# Design review of a minibinder against an archaeal exosome protein

Target, an exosome protein from Archaea: MMSSRVTPARMTLRAIVHATEDIEKVKKAIENVLGEKIELKTVRTKGYFGNEITILSGEVSKKKAIINLLTKIFSEKTNYEFLLSTLDDRIDEKLRLYIRLDKQEAYRGEMIVTEGDDVISLVISFNVYPKKKEILMKWLKELKKPHS

Starting binder: MSFKERAEREYKEYLGRVLEAVKKADNEDDFREALISFIELIELIIEFGLSGAFKVFRDELEDVKKKVKKHGISEEYLRRLDEAMKEMEEEEKN

Structure prediction before any mutation:
């Protein structure tokens, strides 16, 4: 094989809705990230002493949508620098990429990569040939470049 | 700490809270509701690739299975719990 190949396979997303939050605002934050509405699965927890949380989750399998989202995230200079400096720690043994976006900024329409706890969490799986982490990392580093 | 390990720690905490609700349910309806939430959360954790989040609860999972069997609740819940435990065991071999 004379060339390498990377394609996104699937993205899952998740967000926590704390008991004091408006679930519709968190759904809007997710819609802003995706640029569309998707079906969200909801799991509600009910602690014995009252700390209820709700977990929203969704899945995107449209490759173009995943590439567009990744390109948008990586094209912002501060995101790019942060992601690249932490990239090795964001890719697991199954070549899944982990990104956390600020939930409040997402509600405002901004995609800000953060280390905070109040986030929309993204996990993206990839088909990578040959199946090597460095192939995926190289592909991700080049996302900011326009390709027609 | 890797981003995967951080996520696993976060979901371990959430799972512990839901498990408390399962343990403290005092009637069949509350038990069933808590059990469904527990299983759904485990299944989400598996979908997220975060199975490490529930392996510390192995003994509790066995206890939950015994409680489900004792009460004669749907075998579907037992199947789903068995699948979750199988997934955890496969992760440990890798």
């Amino acid at each position: 094989m004379m060339s390498s190949r990377v394609t996104p396979a699937r993205m899952t997303l998740r967000a926590i809705v704390h008991a004091t939050e408006d679930i519709e605002k968190v759904k809007k934050a997710i819609e802003n990230v995706l640029g569309e509405k998707i079906e969200l699965k909801t799991v509600r927890t009910k602690g014995y002493f009252g700390n209820e949380i709700t977990i929203l989750s969704g899945e995107v399998s449209k490759k173009k949508a995943i590439i567009n989202l990744l390109t948008k995230i990586f094209s912002e200079k501060t995101n790019y620098e942060f992601l690249l400096s932490t990239l090795d720690d964001r890719i697991d043994e199954k070549l899944r990429l982990y990104i956390r976006l600020d939930k409040q900024e997402a509600y405002r329409g901004e995609m800000i990569v953060t280390e905070g706890d109040d986030v929309i969490s993204l996990v993206i799986s990839f088909n990578v040939y040959p199946k090597k982490k460095e192939i995926l990392m190289k592909w991700l580093k080049e996302l900011k470049k326009p390709h027609s | 700490m890797s981003f995967k390990e951080r996520a696993e720690r976060e979901y371990k905490e959430y799972l512990g809270r839901v498990l408390e609700a399962v343990k403290k349910a005092d009637n069949e309806d509350d038990f069933r509701e808590a059990l469904i939430s527990f299983i759904e959360l485990i299944e989400l954790i598996i979908e997220f690739g975060l199975s490490g989040a529930f392996k510390v609860f192995r003994d509790e999972l066995e206890d939950v299975k015994k409680k489900v069997k004792k009460h004669g609740i749907s075998e579907e819940y037992l199947r789903r719990l068995d699948e979750a435990m199988k997934e955890m065991e496969e992760e440990e071999k890798n």

Nothing was measured in the lab; every structure and effect described here came from computational prediction.

## The binder helices along the target's strands

Ser2→Thr/Arg17→Trp/Lys24→Glu/Leu50→Val was a poorer predicted binder than the starting design, which served as the reference. Trp17 lay against target Thr45 and Ile53, but position 24 left target Tyr48, and binder Phe3 lost its backbone hydrogen bond with target Asp89. The added aromatic contact may not have offset these losses.

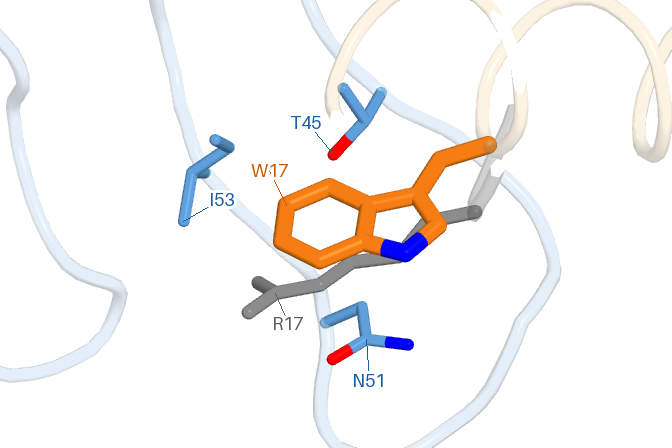
Arg17→Trp near target Thr45, Asn51 and Ile53, with the old side chain gray, the new one orange and target residues blue. The close-ups each come from a single predicted structure, whose polar contacts are dashed; the text goes by what most predictions agree on, which may be fewer bonds.

Predicted binding was reduced by Arg6→Gln/Leu44→Phe/Phe48→Trp. Arg6 had formed salt bridges with target Glu115 and Asp117, whereas neutral glutamine offered only a hydrogen bond to target Arg100. The larger rings changed partners: Phe44 met target Arg14 and Ser57, and Trp48 met target Arg10, Thr12 and Val123. Either lost charge pairing or added bulk could have been responsible.

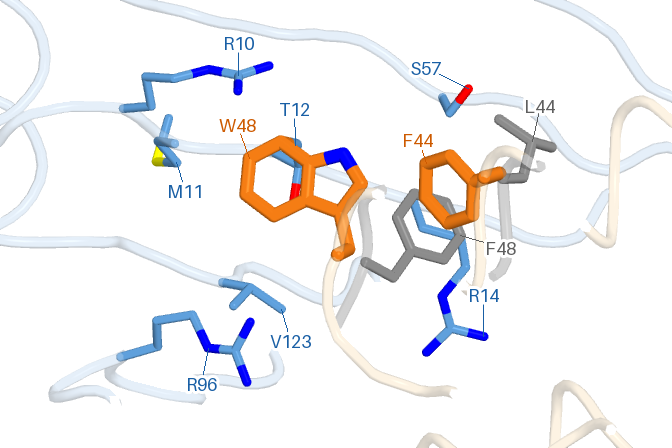
Phe48→Trp and Leu44→Phe with target Arg10, Thr12, Arg14, Ser57 and Val123.

## Binder position 3 and its surroundings

Phe3→Tyr/Lys4→Thr/Arg6→Ser/Lys24→Phe was computed to be unfavorable. Tyr3 added hydrogen bonds to target Arg90 and Glu115, and Phe24 stayed against target Tyr48. However, the short, neutral residues at positions 4 and 6 gave up salt bridges to target Glu93, Glu115 and Asp117, which plausibly outweighed the gains.

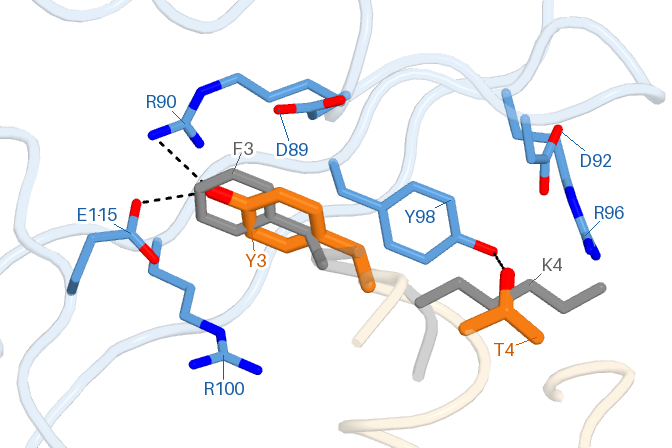
Phe3→Tyr and Lys4→Thr with target Arg90, Asp92, Tyr98 and Glu115.

Phe3→Lys/Ser37→Lys/Leu41→Trp/Gly49→Asp was a far poorer predicted binder. It could not be placed reliably, so its contacts were unknown. In the reference, the Phe3 ring sat among target Thr86, Asp89, Arg90, Tyr98, Arg100 and Glu115. A flexible, charged lysine might fill that pocket badly, though any of the replacements could have contributed.

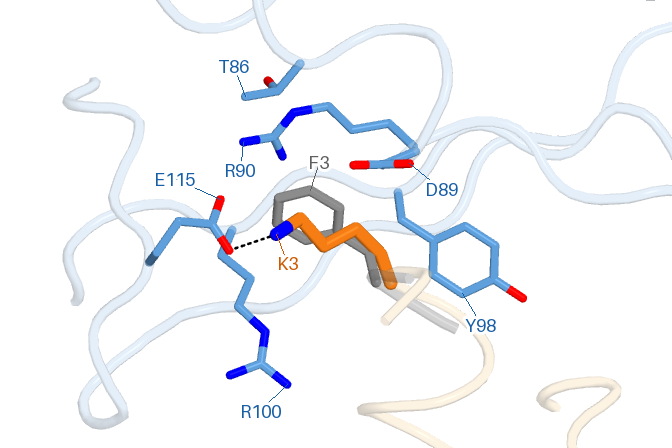
Phe3→Lys with target Thr86, Asp89, Arg90 and Tyr98.

With Phe3→Trp/Leu44→Gly/Glu91→Phe, predicted binding was greatly reduced. No dependable arrangement of the complex emerged. Tryptophan may have been too large for the pocket, while glycine removed the side chain that had covered target Val43 and Ile55.

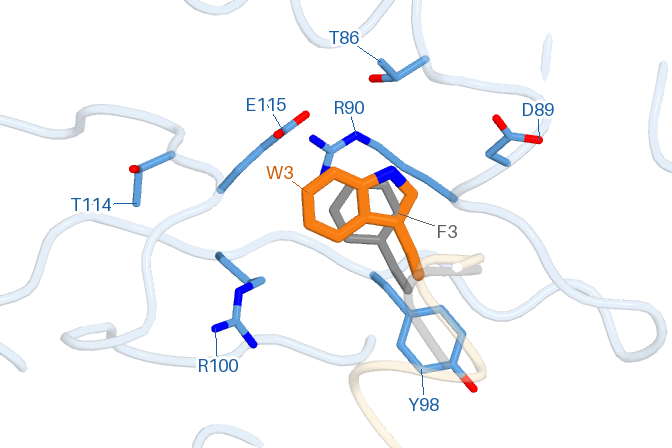
Phe3→Trp with target Arg90, Tyr98, Arg100 and Glu115.

The variant Phe3→Ile/Ala7→Lys/Glu40→Asn/Leu50→Glu was computed to be strongly unfavorable. Its position on the target was also uncertain. Possible causes included losing the flat ring at position 3 and placing a positive charge at position 7, beside target Arg14.

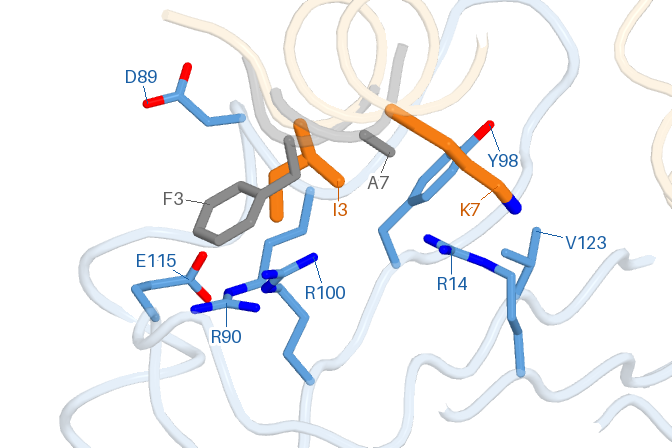
Phe3→Ile and Ala7→Lys with target Arg14, Arg90, Tyr98 and Arg100.

## The charged surface around target Arg14, Arg96 and Arg100

Glu10→Arg/Arg17→Gln/Leu44→Met reduced predicted binding. Met44 preserved leucine's hydrophobic contacts with target Val43 and Ile55. At position 10, however, a salt bridge with target Arg100 gave way to adjacent positive charges, and binder Arg6 lost its pairing with target Asp117. The charge reversal seemed the likeliest cause.

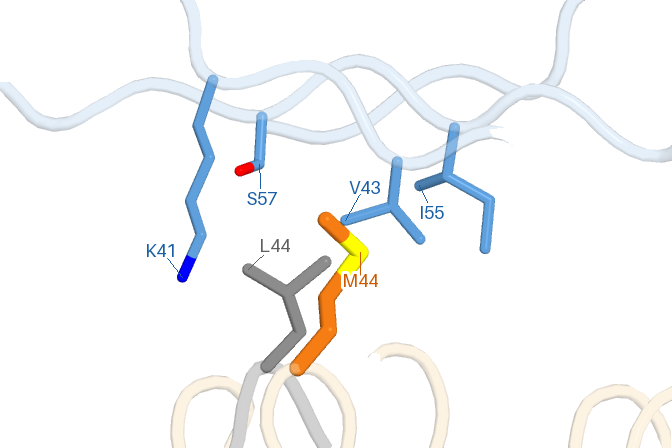
Leu44→Met with target Lys41, Val43, Ile55 and Ser57.

Ala7→Asp/Ser37→Gly improved predicted binding and became the reference. Alanine had only grazed target Arg14, but aspartate formed salt bridges with both that residue and target Arg100. Binder Lys4 also gained a salt bridge with target Asp92, while Gly37 gave up serine's hydrogen bond to the backbone of target Arg44. An acid between two arginines probably explained the gain, although neither replacement was tried alone.

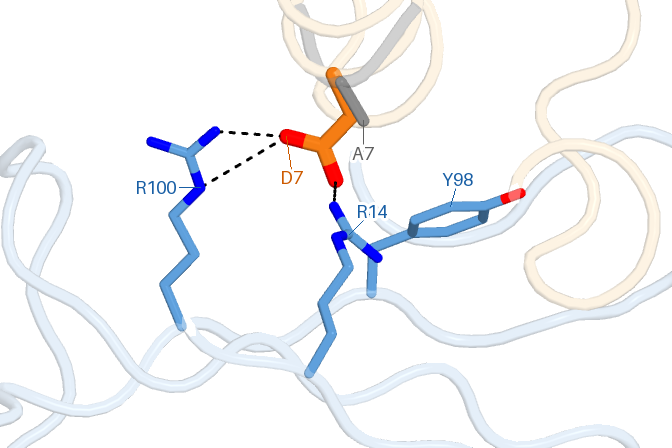
Ala7→Asp with target Arg14, Tyr98 and Arg100.

Lys4→Gln/Glu91→Tyr left predicted binding about level with the new reference and was not kept. Gln4 still rested against target Asp92 and Tyr98, without lysine's salt bridges, and position 91 let go of target Lys94 and Arg96. These charge pairs appeared dispensable here.

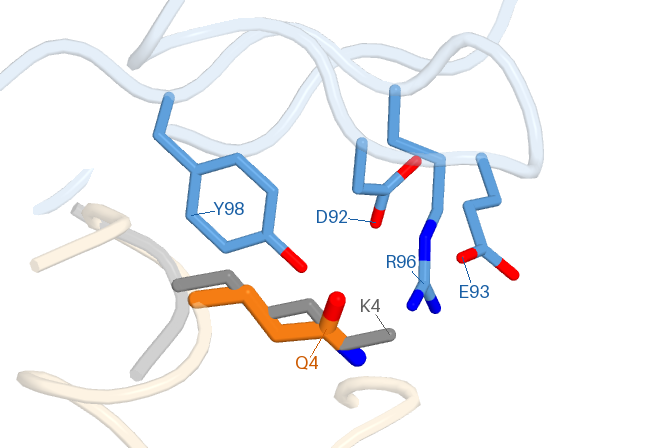
Lys4→Gln with target Asp92, Glu93, Arg96 and Tyr98.

For Lys24→Ala/Glu91→Tyr, predicted binding was essentially unchanged, and the reference stood. Alanine still reached target Tyr48, suggesting that this contact needed no long side chain. Tyr91 again found no lasting partner.

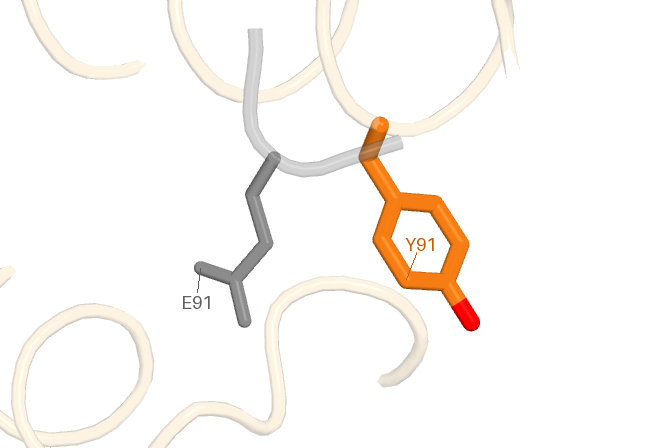
Glu91→Tyr, with the old binder overlaid on the new pose and no target residue near enough to draw.

Lys4→Gln/Glu10→Arg was a much poorer predicted binder. Arg10 again faced target Arg100 with a like charge, Gln4 only skimmed target Asp92, Arg96 and Tyr98, and binder Arg6 no longer leaned on target Arg100. Because Lys4→Gln had been tolerated alongside Glu91→Tyr, the comparison pointed to the reversal at position 10, perhaps compounded by the looser Gln4.

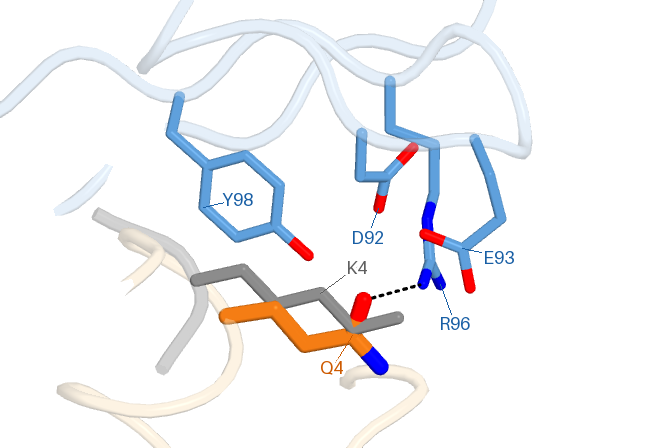
Lys4→Gln beside target Asp92, Glu93, Arg96 and Tyr98.

## The target's Tyr48 loop and adjoining strands

Ala21→Ser/Glu47→Asp was computed to be roughly neutral and was not carried forward. Ser21 hydrogen-bonded to the backbone of target Tyr48, and Asp47 formed a salt bridge with target Arg10. Meanwhile, binder Glu20 left target Tyr48 and binder Glu91 lost its salt bridge with target Arg96, so gains and losses may have cancelled.

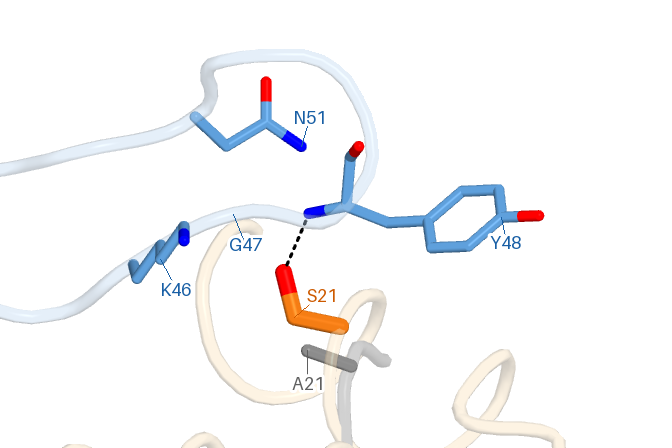
Ala21→Ser with target Lys46, Gly47, Tyr48 and Asn51.

Lys24→Glu/Leu41→Ile/Leu44→Phe/Asn94→Ser sharply reduced predicted binding. Ile41 settled against target Val43 and Ile55, while Phe44 kept target Ile55 but traded Val43 for Arg14 and Ser57. Salt bridges to target Lys46 and Arg96 disappeared elsewhere. The ring may have disturbed the fit, but the contacts did not explain so large a drop.

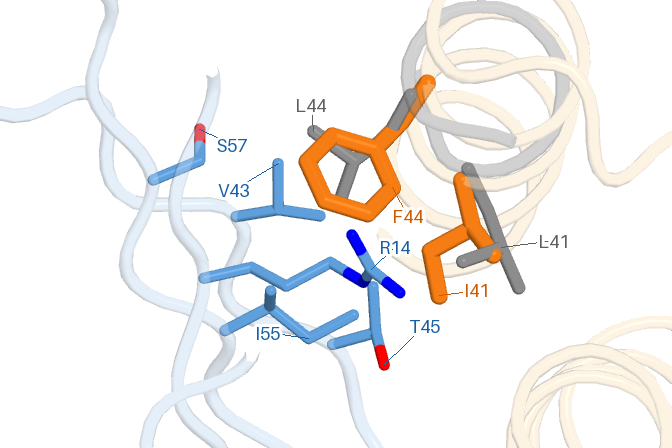
Leu44→Phe and Leu41→Ile with target Arg14, Val43, Ile55 and Ser57.

Lys4→Ile/Tyr11→Ile/Ala21→Val/Asn94→Lys was computed to be highly unfavorable. The modelled complex was too uncertain to interpret. The replacements removed Lys4's charge and the Tyr11 side chain, which had engaged target Arg14. They also put three β-branched residues into the binder's first helix, possibly destabilizing it.

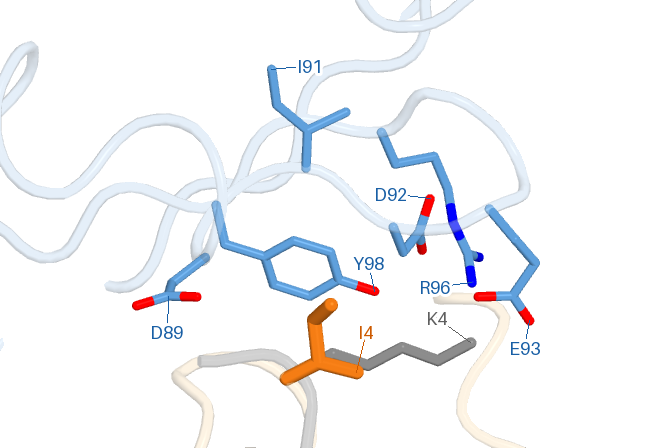
Lys4→Ile with target Asp92, Glu93, Arg96 and Tyr98.

## Binder position 48 and the target's Arg14 strand

Phe3→Tyr/Ala34→Asp/Phe48→Gln made little difference to predicted binding, so the reference was retained. Tyr3 stayed in the pocket and hydrogen-bonded to target Arg90 and Glu115, Gln48 did so to target Thr12 and Arg14, and Asp34 merely brushed target Lys46. The new bonds may only have repaid the cost of taking polar groups out of water.

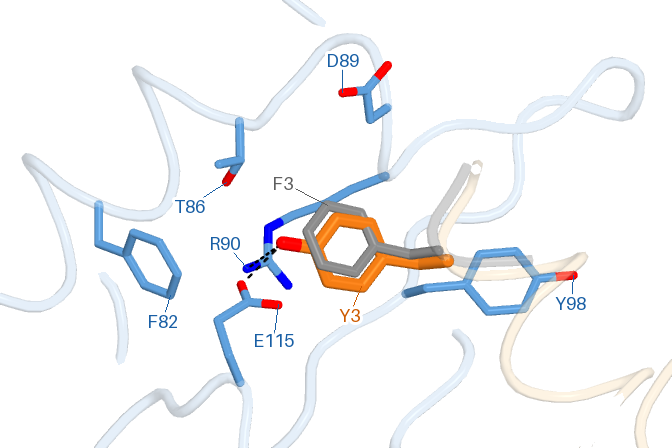
Phe3→Tyr with target Thr86, Asp89, Arg90, Tyr98 and Glu115.

Tyr11→Met/Phe48→Leu/Glu91→Met was a better predicted binder and took over as the reference. Met11 lay along target Arg14 and Ile55 without tyrosine's hydrogen bond, Leu48 contacted target Thr12 and Arg14, and Met91 had no consistent partner. Binder Asp7 now nestled against target Arg14 and Tyr98, and binder Glu10 gained a salt bridge to that arginine. Removing two bulky rings may have given these acids better access to it.

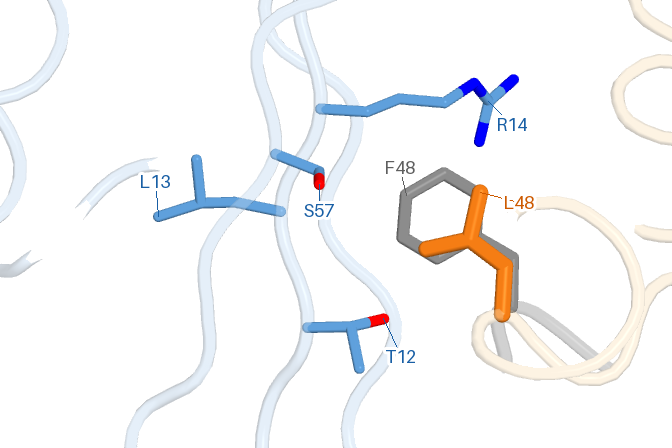
Phe48→Leu with target Thr12, Leu13, Arg14 and Ser57.

Phe3→Tyr/Val18→Ala/Glu40→Gly/Leu48→Gln was computed to be favorable and was adopted. Tyr3 kept the ring's contacts and added hydrogen bonds to target Arg90 and Glu115. Gln48 hydrogen-bonded to target Arg14 and the backbone of target Leu13. Ala18 lost touch with target Thr45, and position 40 remained marginal. Tyr3 and Gln48 had earlier appeared together without a gain, so the benefit may have depended on the changed surroundings, such as Met11, or on the accompanying replacements.

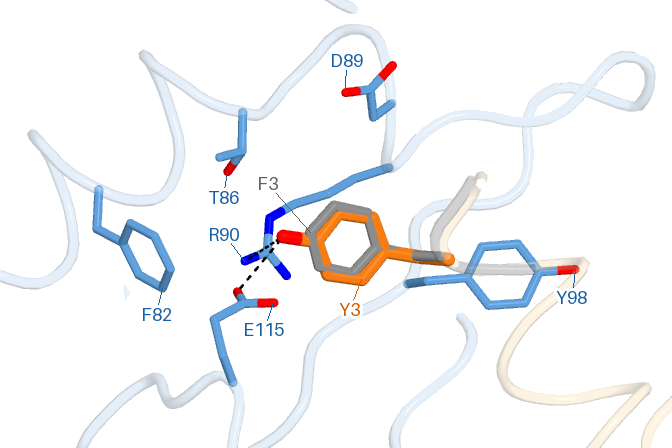
Phe3→Tyr among target Phe82, Thr86, Asp89, Arg90, Tyr98 and Glu115.

## The interface as a whole

That variant was the best overall, and a far better predicted binder than the start. It carried Phe3→Tyr/Ala7→Asp/Tyr11→Met/Val18→Ala/Ser37→Gly/Glu40→Gly/Phe48→Gln/Glu91→Met.

Final binder: MSYKERDEREMKEYLGRALEAVKKADNEDDFREALIGFIGLIELIIEQGLSGAFKVFRDELEDVKKKVKKHGISEEYLRRLDEAMKEMEEMEKN

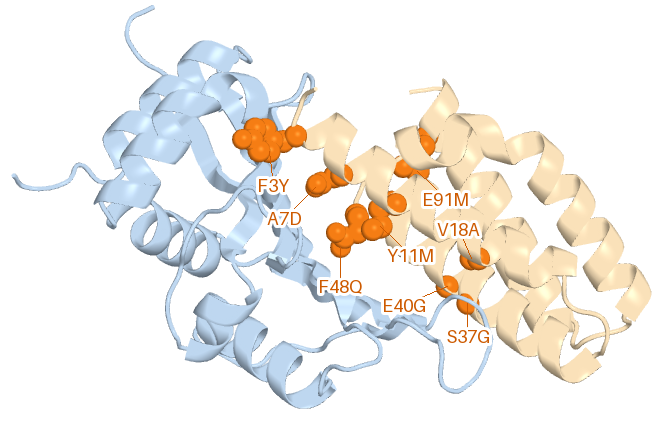
The final complex, with the target pale blue, the binder pale orange and side chains that differ from the start as orange spheres.

The predictions favored a first helix anchored by phenylalanine or tyrosine at position 3, in the pocket around target Arg90 and Tyr98. They also favored complementary charges along that helix: Arg6 toward target Glu115 and Asp117, and Asp7 and Glu10 toward target Arg14 and Arg100. Beside target Arg14, the preferred combination was flexible Met11 with hydrogen-bonding Gln48. Binder Leu44 covered the hydrophobic patch at target Val43 and Ile55, and binder Tyr14, never varied, covered target Ile16 and Ile53. Charges at binder positions 4, 24 and 91 appeared less important.

The predictions argued most clearly against arginine at binder position 10. Variants also fared worse whenever they lost Arg6, had lysine, isoleucine or tryptophan at position 3, had lysine at position 7, or had glycine or phenylalanine at position 44. Each of those changes came with others, so they are choices to avoid provisionally.